The target is the bacterial protein ADP-ribosylation/crystallin J1: MRHDSATTLLYRPVNQAELDLIAASGWLEFPPRLPEQPFFYPVLNEQYAAQIARDWNVPYYGVGYVLRFAVDADYADTFPVQNVGNREHNELWVPAEELAEFNRHIVGQIEVISIFNAE

The starting binder is an antibody Fv: VH: QVQLVQSGAEVKKPGASVKVSCKASGYTFTDFIMNWVRQAPGQGLEWMGDIVPDNGITQYDKKFQGRVTMTRDTSISTAYMELSRLRSDDTAVYYCARVLSNDGPIGGMDVWGQGTTVTVSS VL: DIQMTQSPSFLSASVGDRVTITCRASQGDGIGLAWYQQKPEKAPKRLIYAVSYLASGVPSRFSGSGSGTEFTLTISSLQPEDFATYYCQQYDKASWTFGQGTKLEIK

Folding the sequences together gives this model.
Amino acid sequence: MRHDSATTLLYRPVNQAELDLIAASGWLEFPPRLPEQPFFYPVLNEQYAAQIARDWNVPYYGVGYVLRFAVDADYADTFPVQNVGNREHNELWVPAEELAEFNRHIVGQIEVISIFNAE
Amino acid sequence: QVQLVQSGAEVKKPGASVKVSCKASGYTFTDFIMNWVRQAPGQGLEWMGDIVPDNGITQYDKKFQGRVTMTRDTSISTAYMELSRLRSDDTAVYYCARVLSNDGPIGGMDVWGQGTTVTVSS
Amino acid sequence: DIQMTQSPSFLSASVGDRVTITCRASQGDGIGLAWYQQKPEKAPKRLIYAVSYLASGVPSRFSGSGSGTEFTLTISSLQPEDFATYYCQQYDKASWTFGQGTKLEIK
Repeated sequence: MRHDSATTLLYRPVNQAELDLIAASGWLEFPPRLPEQPFFYPVLNEQYAAQIARDWNVPYYGVGYVLRFAVDADYADTFPVQNVGNREHNELWVPAEELAEFNRHIVGQIEVISIFNAE
Repeated sequence: QVQLVQSGAEVKKPGASVKVSCKASGYTFTDFIMNWVRQAPGQGLEWMGDIVPDNGITQYDKKFQGRVTMTRDTSISTAYMELSRLRSDDTAVYYCARVLSNDGPIGGMDVWGQGTTVTVSS
Repeated sequence: DIQMTQSPSFLSASVGDRVTITCRASQGDGIGLAWYQQKPEKAPKRLIYAVSYLASGVPSRFSGSGSGTEFTLTISSLQPEDFATYYCQQYDKASWTFGQGTKLEIK
């Protein structure tokens, strides 16, 4: 049985608008980037995604979601890992024009694993 | 071609209010958070607060809480900042600046308005 | 709130010099940090975002580095048009605070 040994787990913090689009895809795809967004930024660490959802998305949107998804490991390795803070703040920088192909390498469904609310 | 154009200079007496406008063009107004930053003469930059144009949610720096109101009109792609109970130390240039909202804290303030001078004098 | 302390407050240097400006955050993880250049009577212009990423159209002599709470803007070979005041800004956590600025004058 093929299991996670051929995949990499990635995470993405999202607001309600992005979550709704992902749900409309049947939990299979991330939506296209805006014209001003040259990259899609999935992150490698759940705690990093949670930090953004809690500290960025909640103040601006009232709610923040952390998504988890699996991608073919060899495919994920083709993108540069960028560190944008301390040692756990790693993300992939996926060019916007490659996002459609990126979505085809997602294995299984995109899952909501955490929800943060304004309190 | 992206542009933020602010309203003209204002002269006010202490105790009055001022409302500065910031009209956006060349991009989708609701995709960016609109920030307000001021700069007193000879001083540094001071973040005042911001507004999400799509839903109207605001956050304000504690220094301005209770005196500042940020609003927007999405039909004309315009943000507003109103500062009440003005004091002489509110004399400053007031800037609007946009931040891309849906990728977290990556980009910073990529486009700024030209600034609006507000002078508060007795 | 995160306080940002820049040093030096004032710097005088010659064309061709390597210039370093530092910024210290009172706390934070160093996820969101930008550098801005402001010339007299002009709005600030973004130079660097996400600590080390060069904004579009900014000359490659500008670079940013750092992590945690310590950050540096470097101009590798100072040019006459680099006379300006430089600000760091954190956006790890609201409020989005700026450093007090560094005024760079060309000798």

Binder residues carry the prefix VH or VL and are numbered sequentially along each chain, not by an antibody scheme; unprefixed residues belong to the target. The site combines a helical face rich in aromatics (Tyr48, Trp56, Tyr60, Tyr61) with Arg12 on a strand and loops bearing Arg33, Glu36, Tyr41, Asn86, Glu91 and Trp93. All structures and binding effects are computed, not measured, and may be mistaken. Each candidate is compared with the parent sequence, the best design up to that point.

Here VH p.Pro105Val/VL p.Ile31Phe is examined. Predicted binding is diminished, and the parent sequence stays. VH Pro105 rests against Ile52 and Trp56, whereas the valine contacts Tyr41 instead. VL Phe31 keeps the isoleucine's partners, Tyr48, Gln51 and His89, and adds Ile52. Losing proline's rigidity or crowding the site with a ring could each be responsible.

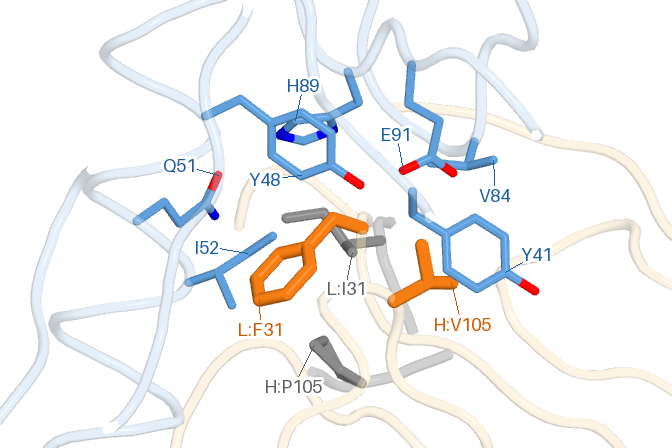
VL p.Ile31Phe/VH p.Pro105Val is shown with Tyr41, Tyr48 and Ile52, with old side chains gray, new ones orange and target residues blue. Throughout, dashed lines are the polar contacts of just the one model drawn; only those that persist from model to model count as bonds in the text.

VH p.Asn102Leu/VH p.Asp103His is predicted to be strongly unfavorable for binding and is discarded. In the parent sequence both residues hydrogen-bond to Gln37, and VH Asp103 forms salt bridges with Arg12 and Arg33. The candidate cannot be placed reliably on the target, so its contacts are unknown. Removing the negative charge that pairs with two arginines is a plausible cause.

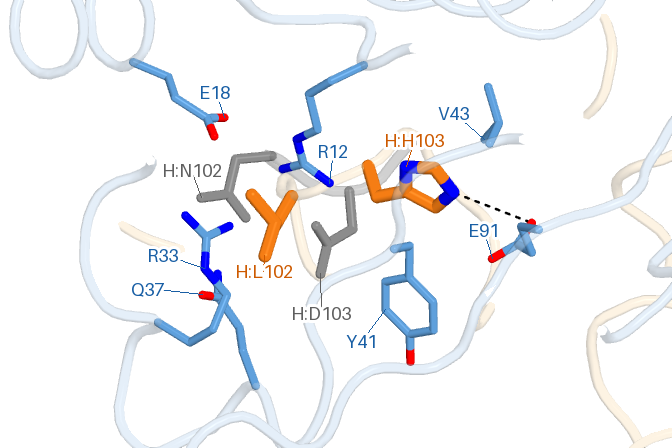
VH p.Asn102Leu/VH p.Asp103His is shown with Arg12, Arg33 and Gln37.

Introducing VH p.Ile106Arg is expected to raise binding, and the swap is carried forward. The arginine lies against Tyr41, as the isoleucine does, and adds a salt bridge with Glu91. Its long hydrocarbon stem appears to preserve the packing while its charged tip reaches the acid. Elsewhere, VL Tyr53 loses its packing with Gln82.

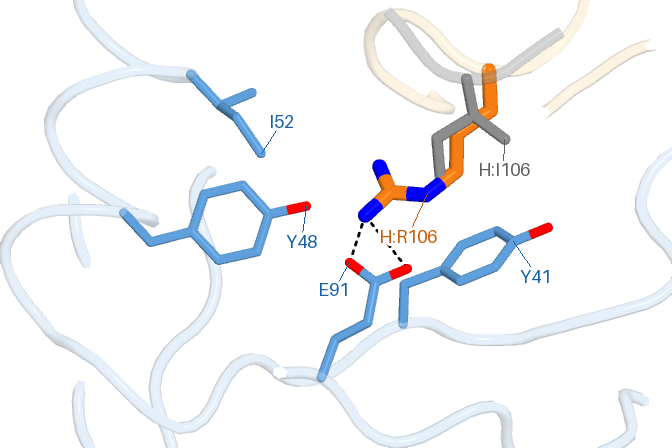
VH p.Ile106Arg is shown with Tyr41 and Glu91.

Here VL p.Tyr53Asn is examined. Modelled binding is essentially unaffected, so the parent sequence stands. The tyrosine contacts Phe39 and Trp93, the smaller asparagine only Trp93. VL Asp29 also loses hydrogen bonds to Gln51 and Asn86, and VL Tyr91 leaves Trp56. The contacts do not explain why these losses cost so little.

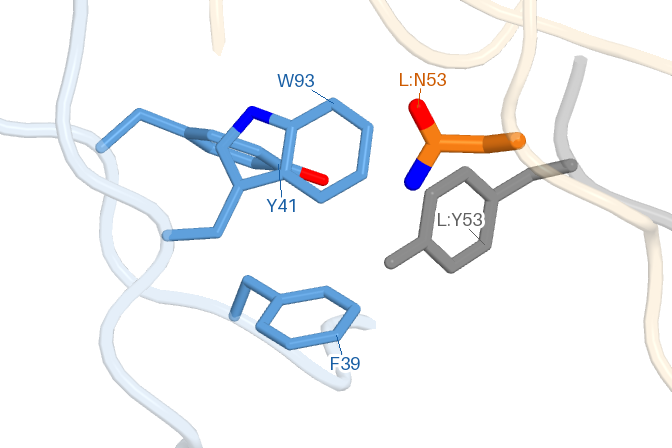
VL p.Tyr53Asn is shown with Phe39 and Trp93.

VH p.Asn102Met/VH p.Gly107His is computed to be favorable for binding, and both swaps are kept. VH Met102 trades the asparagine's hydrogen bond to Gln37 for nonpolar contact with Leu34 and a backbone hydrogen bond to Arg12. VH His107 grazes Glu36, Gln37, Pro38 and Tyr41, where glycine has no stable partner. VH Arg98 gains a salt bridge with Glu36, and VL Ala50 meets Trp93. Flexible, nonpolar methionine plausibly suits Leu34, but neither swap can be credited alone.

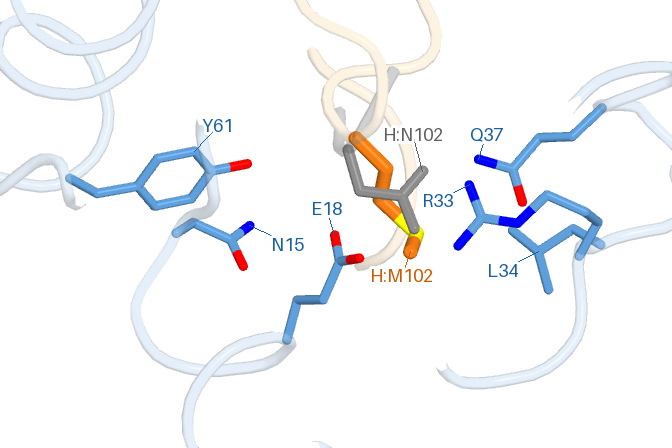
VH p.Asn102Met is shown with Arg33, Leu34 and Gln37.

Introducing VH p.Val52Leu is predicted to leave binding intact, and the swap is not adopted. The longer leucine keeps the valine's contact with Tyr60 and also reaches Tyr61. Nearby, VH Ile33 gains Trp56. Either aliphatic side chain seems adequate against these rings, and the extra contact brings no evident benefit.

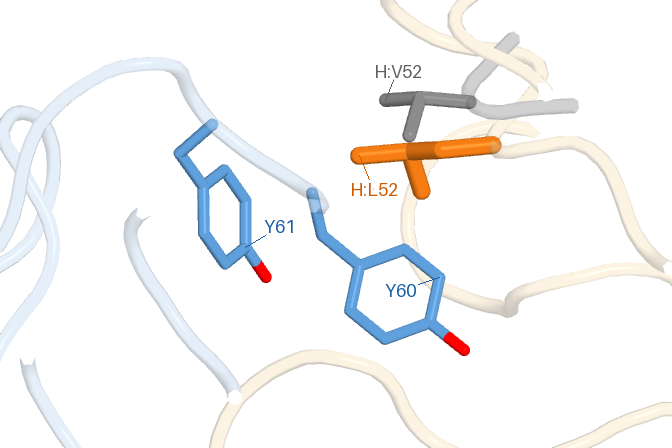
VH p.Val52Leu is shown with Tyr60 and Tyr61.

Here VL p.Ile31Gln/VL p.Tyr53Phe is examined. Computed binding is diminished, and the pair is dropped. VL Gln31 leaves Tyr48, Gln51 and His89 for Val84, with which it packs and shares a backbone hydrogen bond. VL Phe53 keeps Phe39 and Trp93 but loses Pro38, and VL Ala50 parts from Trp93. A polar amide may fit the largely aromatic Tyr48 patch poorly, although that swap is not isolated.

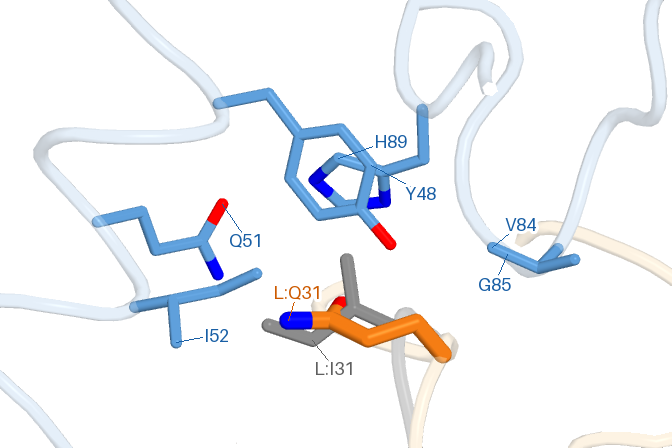
VL p.Ile31Gln is shown with Tyr48, Gln51, Val84 and His89.

VL p.Asp29Thr is unfavorable for predicted binding and is set aside. The aspartate hydrogen-bonds to Gln51 and Asn86 and lies against His89, whereas the threonine makes no lasting contact. VL Ile31 also shifts from Tyr48 and His89 toward Val84, and VH Pro105 loses Ile52. This suggests that the aspartate helps position its whole loop.

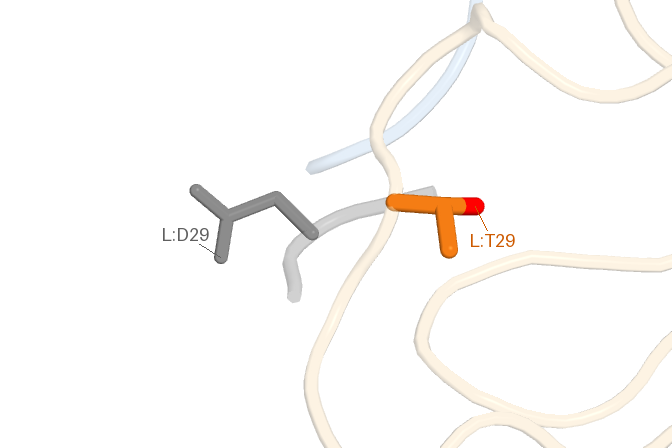
VL p.Asp29Thr is shown with the old binder overlaid on the new pose and no target residue near enough to draw.

Introducing VH p.Gly104Lys/VH p.Arg106Lys/VL p.Tyr53Ala is expected to lower binding sharply, so none is retained. VH Lys106 preserves the arginine's Tyr41 contact and Glu91 salt bridge, while VL Ala53 keeps Trp93 but loses Pro38 and Phe39. VH Lys104 presses on Ile52 and Trp56, which glycine only brushes, and VH Pro105 and VL Tyr91 respectively lose those partners. A bulky charge on this nonpolar surface is a likely liability, though the other swaps may contribute.

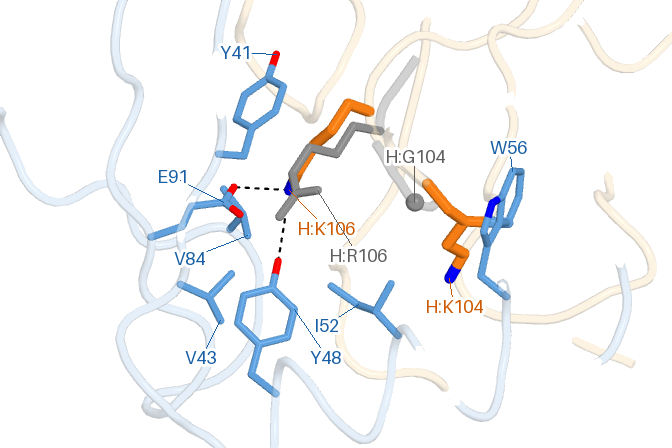
VH p.Gly104Lys/VH p.Arg106Lys is shown with Tyr41, Ile52, Trp56 and Glu91.

Here VH p.Arg98His/VH p.Asp103Leu/VL p.Asp92Asn is examined. Predicted binding is greatly diminished, and the parent sequence stays. VH His98 loses the salt bridge with Glu36. VH Leu103 still touches Gln37 and Tyr41 but cannot pair with Arg12 and Arg33, while VL position 92 only skims Asp55 in either form. Both candidates that replace VH Asp103 fare very badly, which implicates its charge without isolating it.

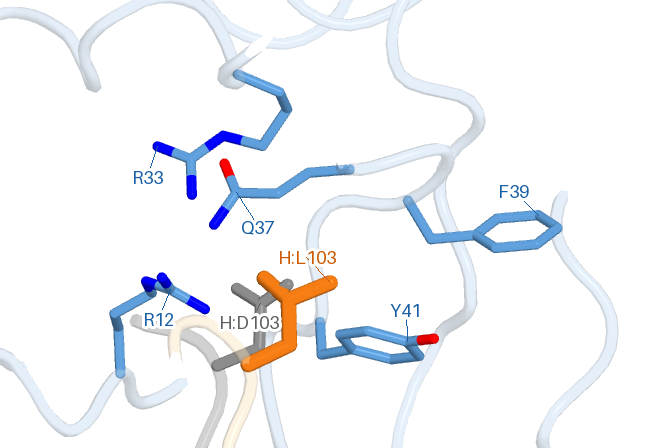
VH p.Asp103Leu is shown with Arg12, Arg33, Gln37 and Tyr41.

VL p.Ile31Leu/VL p.Tyr53Asn/VL p.Ala94Gly is modelled as favorable for binding, and all three enter the parent sequence. VL Leu31 retains Tyr48, Gln51 and His89, VL Asn53 keeps only Trp93, and VL Gly94 lightly touches Asp55 and Tyr60, unlike the alanine. Packing grows between VH Ile33 and Trp56, VH Val52 and Tyr61, and VH Arg106 and Glu91. Meanwhile VH Arg98 loses its Glu36 bridge, VH Pro105 loses Ile52, and VL Asp29 loses a hydrogen bond to Gln51. Since VL p.Tyr53Asn alone is neutral in an earlier background, the gain may reflect a subtle reseating by the other swaps.

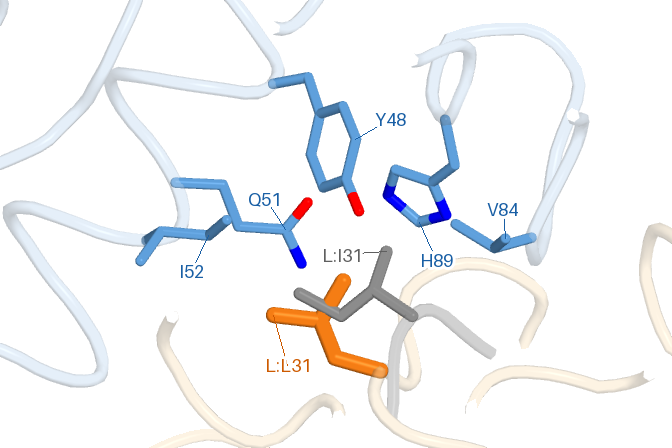
VL p.Ile31Leu is shown with Tyr48, Gln51 and His89.

Introducing VH p.Asp31Thr/VH p.Phe32Gly/VH p.Leu100Ile leaves predicted binding about the same, and the set is not adopted. VH Thr31 keeps Leu34 and adds a hydrogen bond to Glu36. VH Gly32 gives up the ring's contact with Glu36, while VH Ile100 meets Glu36 in place of Gln37. Gains and losses around this acid may simply cancel.

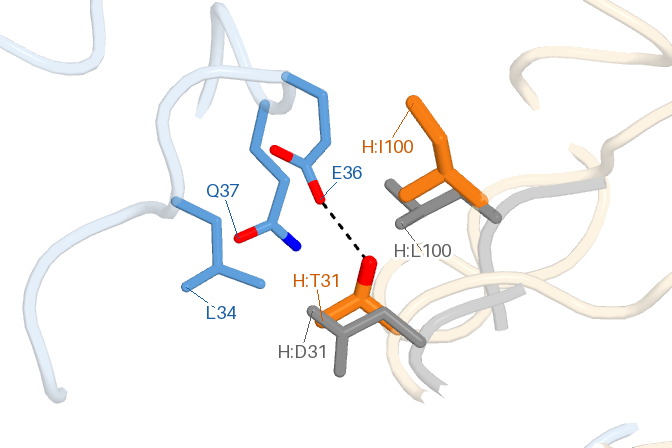
VH p.Asp31Thr/VH p.Leu100Ile is shown with Leu34, Glu36 and Gln37.

Here VH p.Ile33Glu/VL p.Tyr91Asp is examined. Modelled binding is diminished, and both swaps are rejected. VH Glu33 keeps Tyr60 but loses Trp56. VL Tyr91 contacts Asp55, Trp56 and Tyr60 and hydrogen-bonds to the Asp55 backbone, whereas the aspartate retains only Trp56. Carboxylates are costly to bury and probably suit this aromatic surface poorly, especially beside the acidic Asp55.

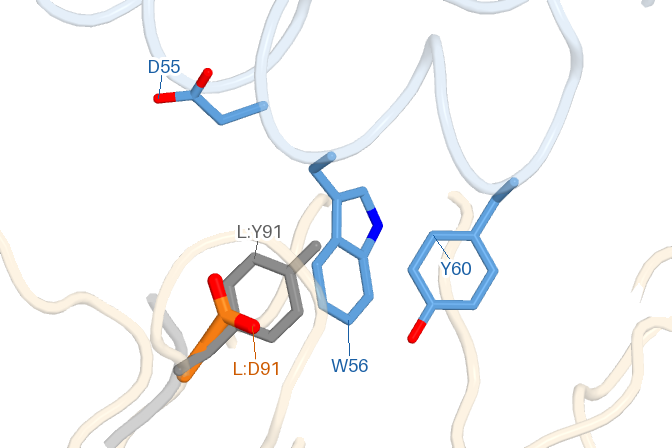
VL p.Tyr91Asp is shown with Asp55, Trp56 and Tyr60.

VH p.Asp50Asn/VH p.Gln59Met is predicted to be neutral for binding, leaving the parent sequence unchanged. Both positions lie against Tyr60 before and after, and VH Asn50 preserves the aspartate's hydrogen bond to it. A neutral amide apparently partners this tyrosine about as well as a charged group does.

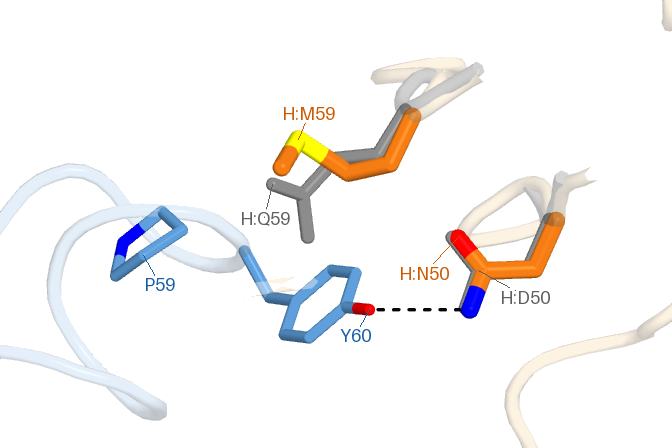
VH p.Asp50Asn/VH p.Gln59Met is shown with Pro59 and Tyr60.

Introducing VH p.Ser101Thr/VL p.Asp29Asn/VL p.Asn53Thr is expected to lower binding, and the set is dropped. VH Thr101 keeps the backbone hydrogen bond to Trp56 and the packing with Tyr61, but loses the serine's hydrogen bond to Tyr61. VL Asn29 loses a backbone hydrogen bond to Gln51, and VL Thr53 slips to marginal contact with Trp93. The VH Arg98 bridge to Glu36 returns without rescuing the candidate. The result echoes the earlier loss of VL Asp29, though the cause may be shared.

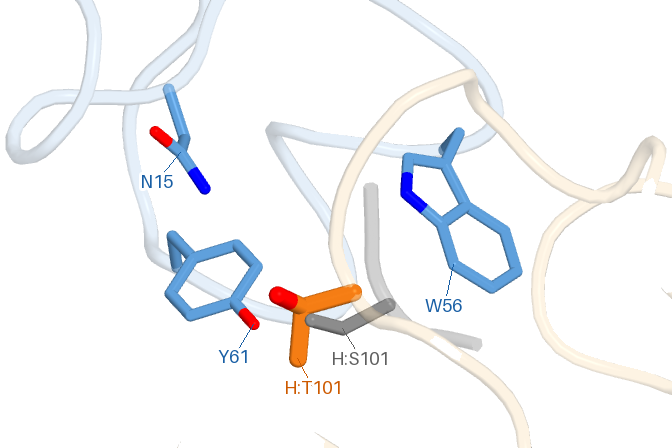
VH p.Ser101Thr is shown with Trp56 and Tyr61.

Here VH p.Ser101Ala/VL p.Asp92Ser/VL p.Ser95Thr is examined. Computed binding is essentially unaffected, and the parent sequence stands. Neither VL position has a stable partner before or after. VH Ala101, like the threonine, loses the hydrogen bond to Tyr61 and keeps the other contacts. That bond therefore seems dispensable and is unlikely by itself to explain the preceding decline.

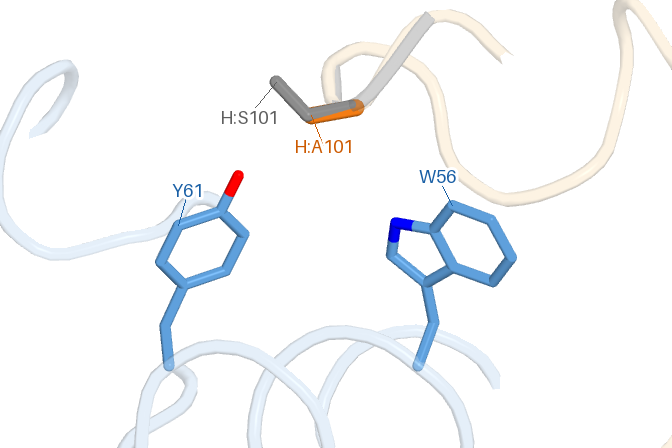
VH p.Ser101Ala is shown with Trp56 and Tyr61.

The best design overall carries VH p.Asn102Met/VH p.Ile106Arg/VH p.Gly107His/VL p.Ile31Leu/VL p.Tyr53Asn/VL p.Ala94Gly. It is predicted to bind far better than the starting binder, with a confidently modelled interface.

Its sequence is: VH: QVQLVQSGAEVKKPGASVKVSCKASGYTFTDFIMNWVRQAPGQGLEWMGDIVPDNGITQYDKKFQGRVTMTRDTSISTAYMELSRLRSDDTAVYYCARVLSMDGPRHGMDVWGQGTTVTVSS VL: DIQMTQSPSFLSASVGDRVTITCRASQGDGLGLAWYQQKPEKAPKRLIYAVSNLASGVPSRFSGSGSGTEFTLTISSLQPEDFATYYCQQYDKGSWTFGQGTKLEIK

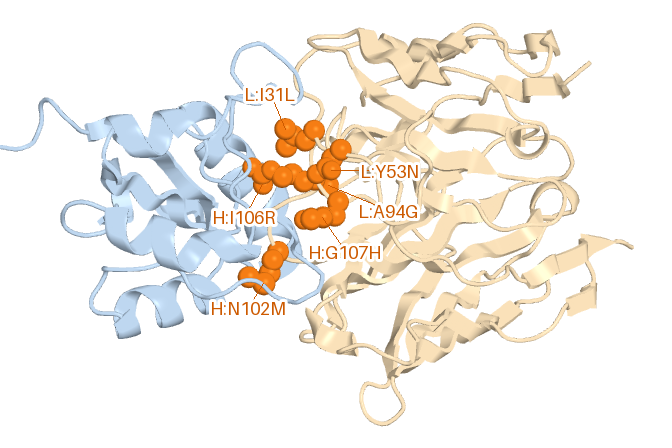
The final complex is shown with the target pale blue, the binder pale orange and the changed side chains as orange spheres.

The predictions favor a third VH loop that matches the target's charges: aspartate at VH 103 for Arg12 and Arg33, and arginine at VH 106 to cover Tyr41 and reach Glu91, the only gain traced to a single swap. Methionine at VH 102 and histidine at VH 107 are favored as a pair. Around Trp56 and Tyr60, the models prefer nonpolar or aromatic partners such as VH Ile33 and VL Tyr91. They also favor aspartate at VL 29, near Gln51, and an aliphatic residue at VL 31, against Tyr48 and His89.

The tested swaps at VH 31, 32, 50, 52, 59 and 100 appear tolerated, as do alanine at VH 101 and asparagine at VL 53. Although most of the evidence comes from combined swaps, the predictions argue against replacing VH Asp103 or VL Asp29, disturbing VH Gly104 and VH Pro105, or adding charge against Ile52 and Trp56.